# Binding a helix and strand edge of a DUF6573 protein

A methionine stood out on one helix of the target, a DUF6573 family protein from Stenotrophomonas. The starting design, a 72-residue minibinder, laid its own helix across this methionine and paired its first strand with a nearby target strand. All structures and outcomes here are a model's predictions, unverified by experiment.

Target sequence: MNSNTTPVNEHQAGDAAGFWDDADVIHVMTRANLIDDGSLIEVDDFARRVGFRFPLAISRAVWCELPDTSEQEARLFELLMLAKIAATTSAELDRAMGRPSGNRADFQFDGMDLYLHIGPGDCPKPVLTIMLQGED

Starting binder: DELVEFLLRLLDELLEKVLEVIREEDVTSVRPGYERRPGGTIRFYYELTAKDKDGRESEPLRFELEFRPRRQ

In silico complex, binder last:
């Protein structure tokens, strides 16, 4: 009887369960995956300084529109300030119209059409994302 | 910092005007905007649109402020 150091039998049973789990993950791109591959860039420290209470990421497309100079951090700060203003405006508008809170606030930054989205990330707690309009 | 406080003060001033228009008109969209101008001024604005009963959108109406940020 061979000494079976590999859990091939458990591997086959684990392959069935683990296979479906892995296949499900492959079908769905998580927020963590998008951050890991650079499609989203976390900017939590800057976002906290402008008053956001939830984690915030911007898309790579938005990041690439910022200058690649010593002014990058200042421009990011201005972008986040405008996004905070847009969120506040959207909330005040919803309140003034007597309607439930939306999950998106649109704004323009140096002629670019952007939006801030709030929704669940990889868990039910809210996360924030800034993207170009039309970026999907 | 000083820019943050200044922008928040601008928000308060412009937002009061925008809310007044919202109460009196059928506004469907309000979009803030921020633009650095050549020559160093900053333009901050709210852009409003409304729809009539037929669903047609108005031309955008803008409330704008321009200011020159303090250089430090």
């Amino acid at each position: 009887m061979n000494s079976n150091t590999t859990p091939v039998n458990e591997h086959q049973a684990g392959d069935a369960a683990g296979f479906w789990d892995d296949a499900d993950v492959i079908h769905v791109m998580t927020r963590a995956n998008l951050i890991d591959d650079g499609s989203l860039i976390e900017v939590d420290d800057f976002a906290r300084r402008v008053g956001f209470r939830f984690p915030l990421a911007i898309s790579r497309a938005v990041w690439c529109e910022l200058p690649d100079t010593s002014e990058q951090e200042a421009r990011l700060f201005e972008l986040l300030m405008l996004a905070k203003i847009a969120a506040t405006t959207s909330a005040e508008l919803d309140r003034a119209m007597g309607r439930p809170s939306g999950n998106r606030a649109d704004f323009q930054f140096d002629g670019m059409d952007l939006y801030l989205h709030i929704g669940p990330g990889d868990c039910p707690k809210p996360v924030l994302t800034i993207m170009l309009q039309g970026e999907d | 910092d000083e820019l943050v406080e200044f922008l928040l003060r601008l928000l308060d001033e412009l937002l009061e005007k925008v809310l007044e228009v919202i109460r009196e008109e059928d506004v469907t969209s309000v979009r803030p905007g921020y633009e650095r101008r050549p020559g160093g001024t900053i333009r901050f604005y709210y852009e409003l649109t409304a729809k009539d009963k037929d669903g047609r959108e108005s031309e955008p109406l803008r409330f704008e402020l321009e200011f020159r940020p303090r250089r430090q």

Each variant was built on the best design so far, called the reference, and compared with it. Every replacement was in the binder.

## The paired strand and its surroundings

The first variant combined Gly33 to Thr with Arg36 to Asn. Gly33 had grazed target Leu82 and Gln108, while Arg36 lay against target Arg75, formed a salt bridge with Glu78 and made a backbone hydrogen bond to Asp110. Predicted recognition of the target was poorer. No reliable pose emerged; either losing the salt bridge or crowding the glycine's position could have been responsible.

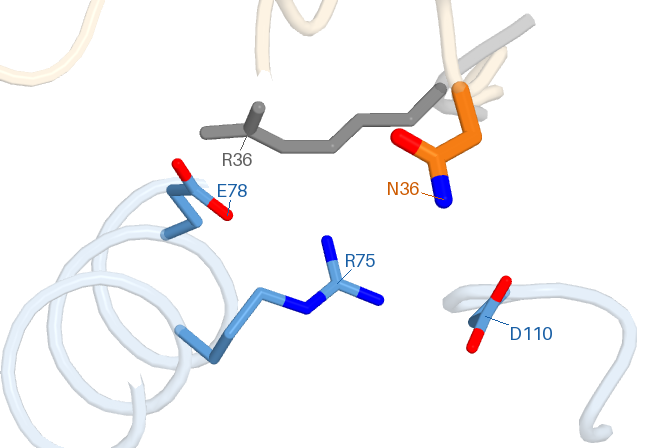
Arg36 to Asn near target Arg75, Glu78 and Asp110, with the old side chain gray, the new one orange and target residues blue. In every panel, a dashed line is a polar contact in that particular model; the discussion ignores those that don't recur across predictions.

Next came Leu8 to Trp and Tyr34 to Leu. Leu8 had no lasting contact; Tyr34 touched target Glu78, Leu82 and Phe109, hydrogen bonding to the glutamate. Here the pair raised predicted binding and was kept. Trp8 covered target Met81, Lys84 and Ile85, while Leu34 preserved the packing and the backbone bonds to target Gln108 and Asp110. The broad indole may have buried more of the helix, though neither replacement was tested alone.

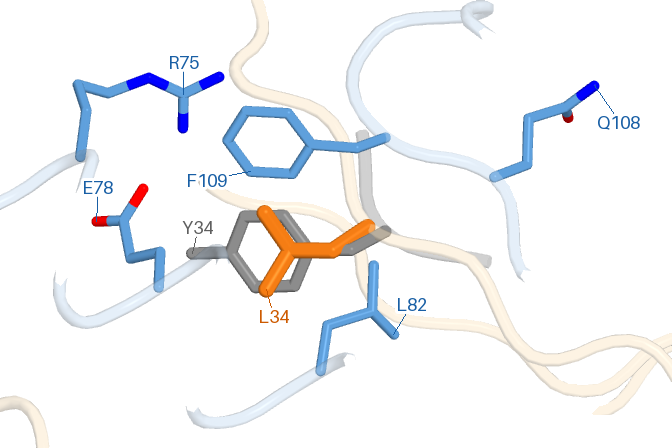
Tyr34 to Leu among target Arg75, Glu78, Leu82, Gln108 and Phe109.

Val30 to Asn altered a residue resting on target Thr89 and Leu93. This was likely a far poorer binder than the reference, and it could not be placed with confidence. A polar amide was probably costly to bury against leucine.

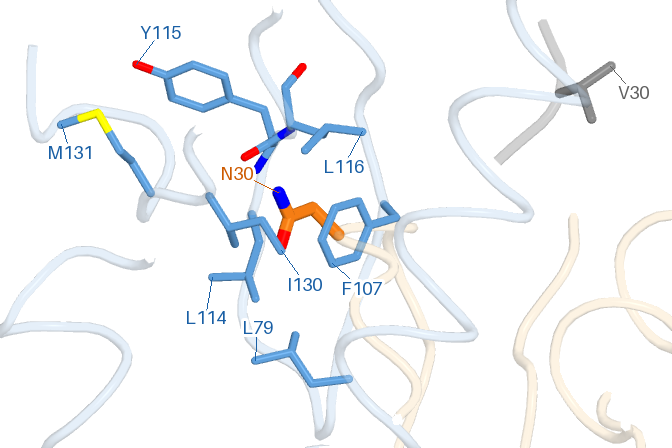
Val30 to Asn, overlaid on the earlier pose, with target residues including Phe107, Leu114 and Tyr115.

## Along the helices

Leu11, which touched target Met81 and Ile85, was changed to Met. In this variant, modelled recognition was better, and it became the reference. Met11 reached target Ile85 and Thr88, and binder Leu3, Trp8 and Leu15 gained contacts, although some strand packing was lost. A flexible, unbranched chain may have let the helices settle together.

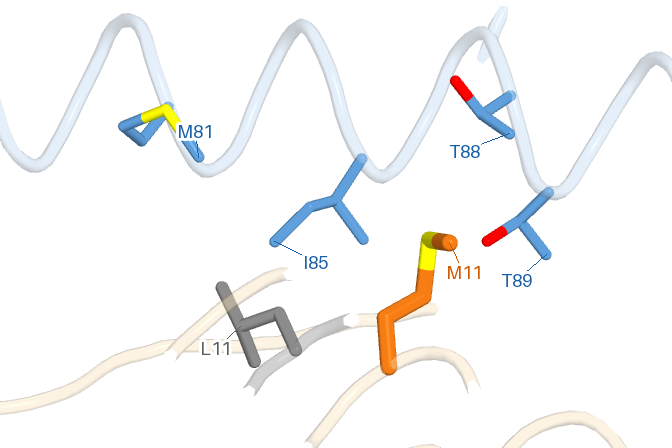
Leu11 to Met beside target Met81, Ile85, Thr88 and Thr89.

Val4 to Leu enlarged a side chain lying on target Phe77 and Met81. Here the replacement lowered predicted binding. Leu4 kept Met81 but exchanged Phe77 for target Val50, and binder Leu3 also left Phe77. Uncovering that ring may have been the cost.

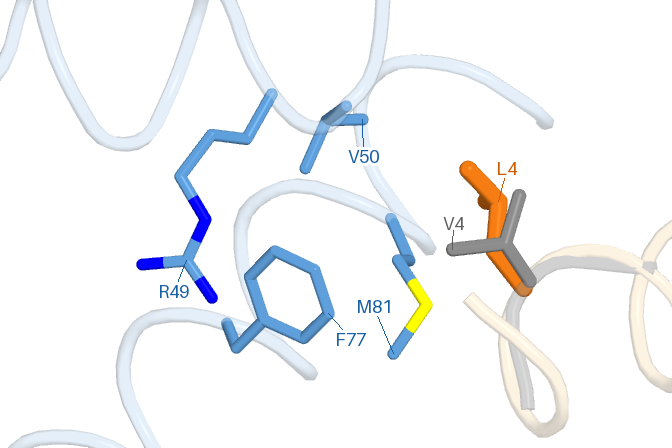
Val4 to Leu with target Arg49, Val50, Phe77 and Met81.

Met11 to Val came with Glu35 to Ile. The methionine had spanned target Ile85 and Thr88, and the glutamate had skimmed target Asp110. The result was likely a poorer binder than the reference. Val11 held only Ile85 and Ile35 stayed peripheral, suggesting, without isolating, a loss of reach at position 11.

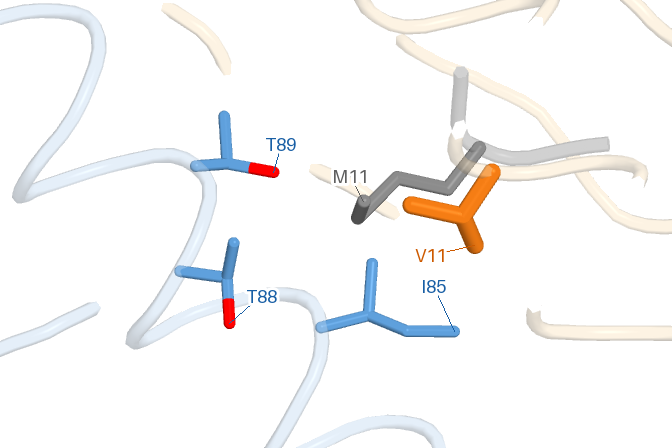
Met11 to Val facing target Ile85, Thr88 and Thr89.

Ile22 to Gly, Glu35 to Trp and Arg62 to Tyr were tried together. Ile22 had covered target Leu93 and Met97; the others only brushed target Asp110 and Gln108, respectively. Computed recognition was poorer. Trp35 leaned on Asp110, Tyr62 found no partner and Gly22 gave up most of the packing. Glycine may also have loosened the helix.

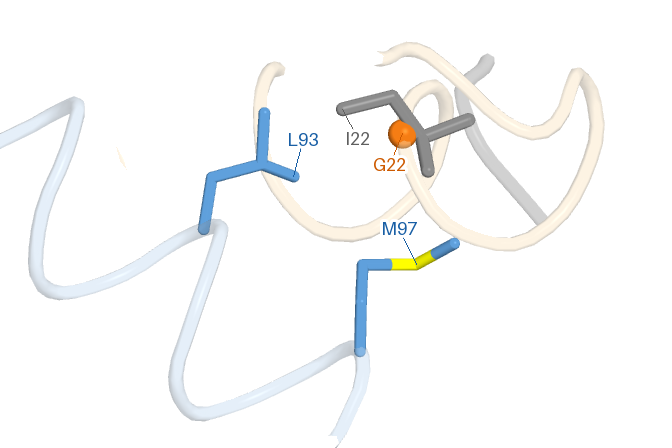
Ile22 to Gly opposite target Leu93 and Met97.

Another variant joined Met11 to Tyr, Arg31 to His and Gly33 to Leu. Met11 had rested on target Ile85 and Thr88, and Gly33 made only glancing contact. Arg31 touched target Asp106 and Gln108 and paired its charge with Asp113. Here expected binding fell sharply. Without a dependable pose, crowding and a lost salt bridge remained only possible causes.

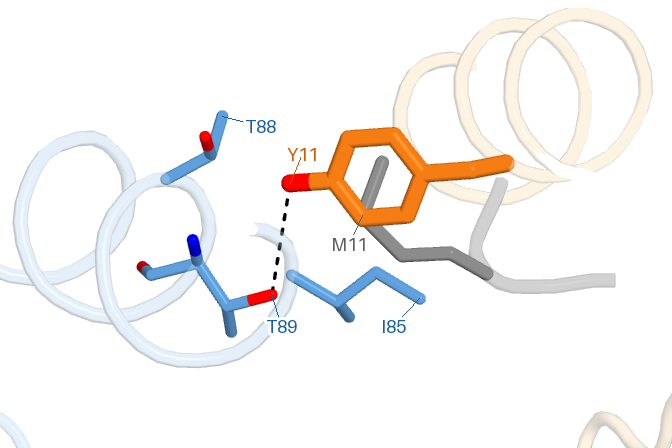
Met11 to Tyr with target Ile85, Thr88 and Thr89.

Leu15 to Gln changed a residue lying against target Glu92. This was likely a better binder than the reference, and it was carried forward. Gln15 fitted against target Ile85 and Thr88 and hydrogen bonded to Thr89 and the Ile85 backbone. Finding these partners probably paid for burying the amide. Meanwhile, binder Leu3 and Val4 both lost target Phe77.

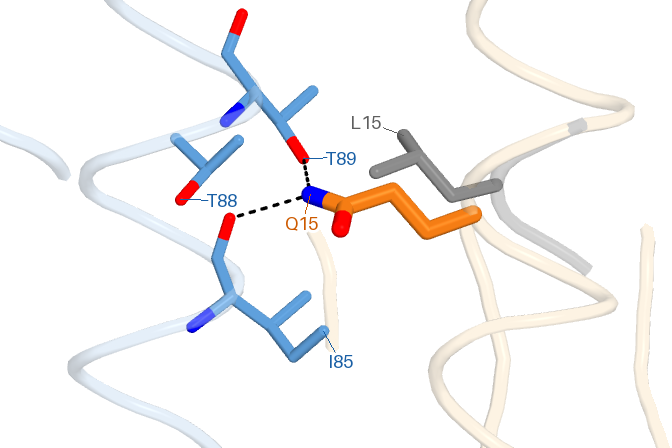
Leu15 to Gln near target Ile85, Thr88 and Thr89, with the old binder overlaid on the new pose.

Val4 to Leu then recurred, with the valine now touching only target Met81. In this variant, predicted recognition was better, and Leu4 was kept. It reached target Phe77. The same replacement had earlier lost that ring, so its value seemed to depend on how the helix was seated.

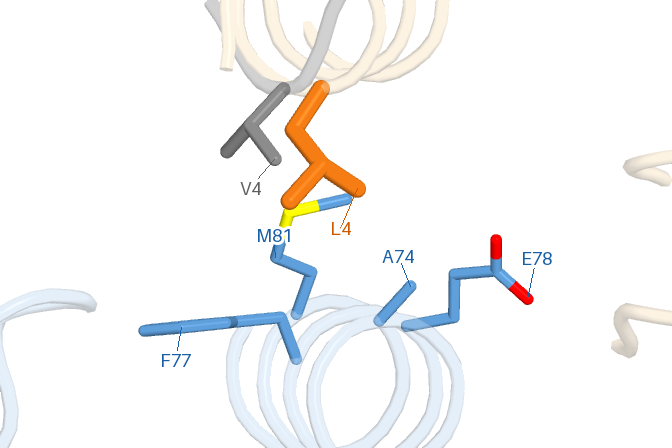
Val4 to Leu with target Ala74, Phe77, Glu78 and Met81.

## The sheet and the adjoining helix

Gly40 to Asn accompanied Tyr45 to Trp. Gly40 had no regular contact, and Tyr45 hydrogen bonded to target Gln108. Here modelled binding held about steady, leaving the reference unchanged. Asn40 stayed clear of the target, while Trp45 lay against Gln108, perhaps offsetting the lost bond.

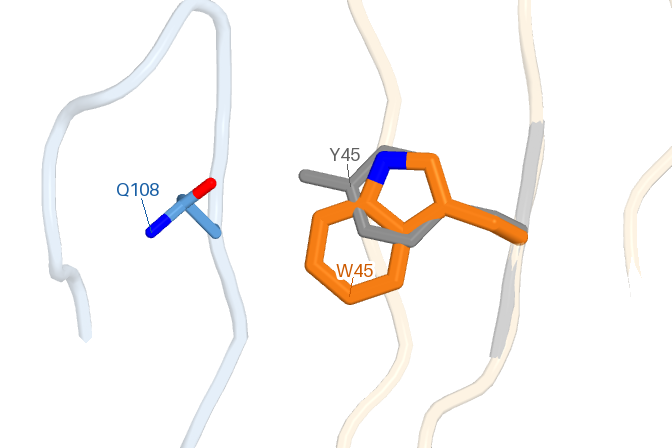
Tyr45 to Trp beside target Gln108.

Leu4 to Lys, Gln15 to Ile and Val27 to Glu followed. Leu4 had touched target Phe77, Gln15 had bonded to target Ile85 and Thr89, and Val27, in a loop, had met target Leu93. This was likely a far poorer binder than the reference. Lys4 turned to target Val50, Met81 and the Arg49 backbone; Ile15 touched target Thr89 and Glu92 without hydrogen bonds; Glu27 lost contact. Any of these shifts could have contributed.

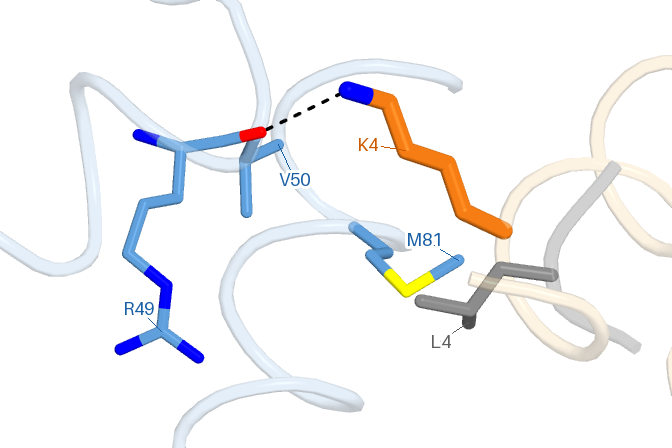
Leu4 to Lys near target Arg49, Val50 and Met81, with the old binder overlaid on the new pose.

Leu3 to Asn, Tyr46 to Phe and Arg70 to Ile came as a set. Only Tyr46 had consistently engaged the target, touching and hydrogen bonding to its Thr89. Predicted recognition was better, and all three were retained. Phe46 contacted target Ile85 and Thr89, while Asn3 and Ile70 stayed off the interface. A ring without a hydroxyl may have suited this largely nonpolar spot, but its effect was not isolated.

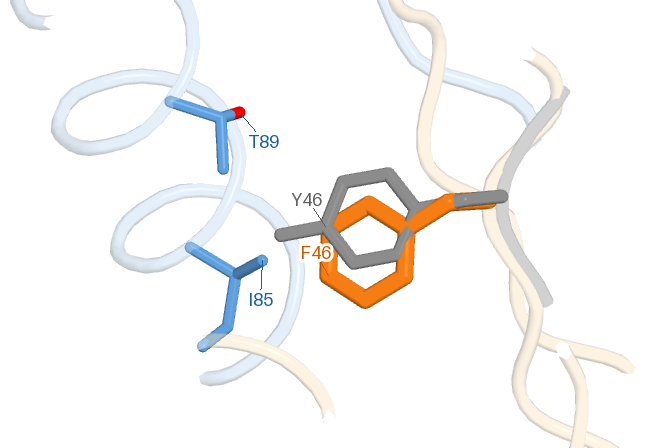
Tyr46 to Phe against target Ile85 and Thr89.

Gln15 to Met was paired with Glu35 to Tyr. Gln15 now touched target Ile85 and bonded to its backbone, and Glu35 still grazed target Asp110. Here computed binding was essentially unchanged, and neither was adopted. Met15 spread over target Ile85, Thr88 and Thr89, possibly trading a hydrogen bond for packing; Tyr35 remained marginal.

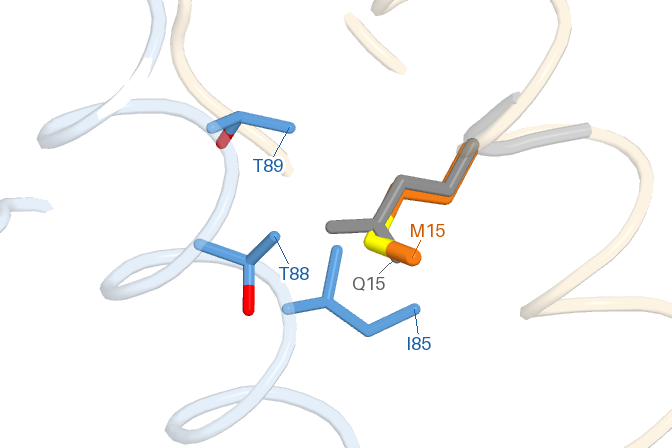
Gln15 to Met beside target Ile85, Thr88 and Thr89.

Tyr45 to Asn shortened the side chain bonded to target Gln108. The variant was likely on par with the reference, which stood. Asn45 made no lasting contact, suggesting that the bond mattered little.

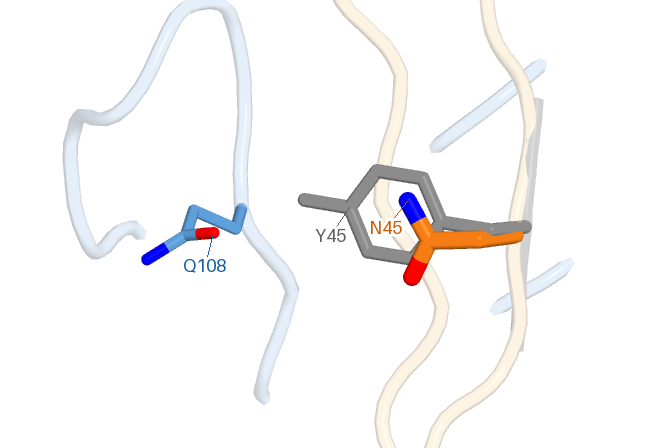
Tyr45 to Asn near target Gln108.

Met11 to Trp, Ile22 to Met and Glu35 to Tyr were combined. By now Met11 touched target Met81, Ile22 touched target Glu92 and Leu93, and Glu35 skimmed target Asp110. In this variant, expected recognition was far poorer. Trp11 lay on target Leu82 and Ile85, Met22 kept only Leu93, and Tyr35 added little. Binder Gln15, Leu19 and Phe44 each lost packing, so the bulky indole may have displaced its neighbours.

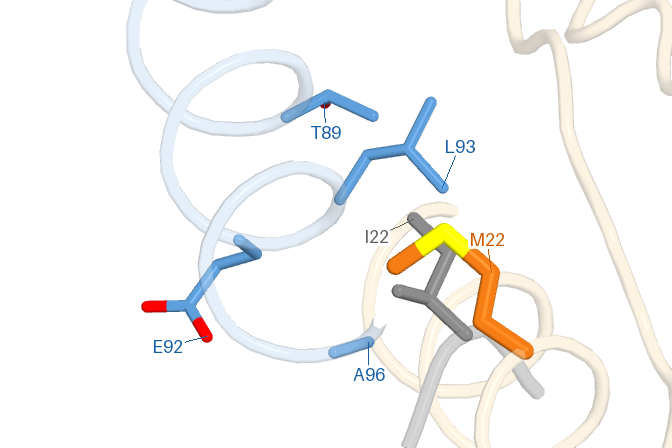
Ile22 to Met with target Thr89, Glu92, Leu93 and Ala96.

Leu65 to Arg changed a third-strand residue with no persistent target contact. Here predicted binding stayed about level, and the reference was retained. Arg65 likewise found no partner, and added contacts from binder Leu7 and Met11 brought no evident benefit.

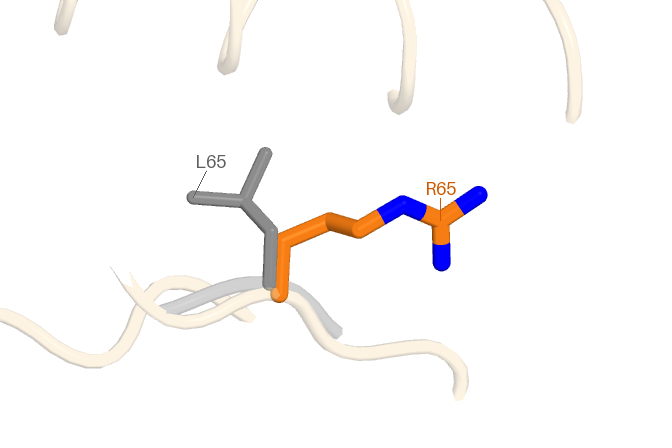
Leu65 to Arg, with no target residue near enough to draw.

## What the target wants from a binder

The best design carried Asn3, Leu4, Trp8, Met11, Gln15, Leu34, Phe46 and Ile70. It was predicted to bind far better than the start, with a confidently modelled interface.

Final binder: DENLEFLWRLMDELQEKVLEVIREEDVTSVRPGLERRPGGTIRFYFELTAKDKDGRESEPLRFELEFRPIRQ

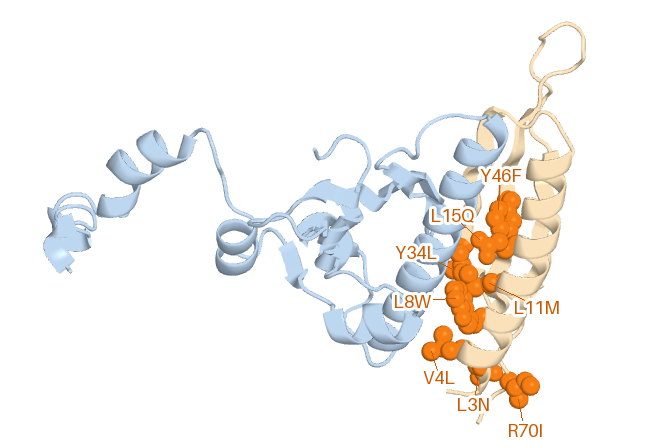
The final complex, with the target pale blue, the binder pale orange and side chains that differ from the start as orange spheres.

The predictions favored a largely nonpolar binder helix: Leu4 where it could reach target Phe77, a broad Trp8 over target Met81 and Ile85, and a flexible Met11. Position 15 suited a hydrogen-bonding glutamine, though methionine appeared acceptable. Binder Ile22, Val27 and Val30 surrounded target Leu93, while binder Phe44 and Phe46 covered target Leu82, Ile85 and Thr89.

Along the strand, the favored arrangement paired the backbone of binder Pro32 and Leu34 with target Gln108 and Asp110, flanked by salt bridges from binder Arg31 and Arg36 to target Asp113 and Glu78. Binder positions 40, 45 and 65 tolerated the replacements tried.

The clearest thing to avoid was a polar amide at binder position 30. Combined replacements also argued, less directly, against short or aromatic side chains at 11, glycine at 22, charges at 4 and 27, and losing either strand arginine while enlarging Gly33.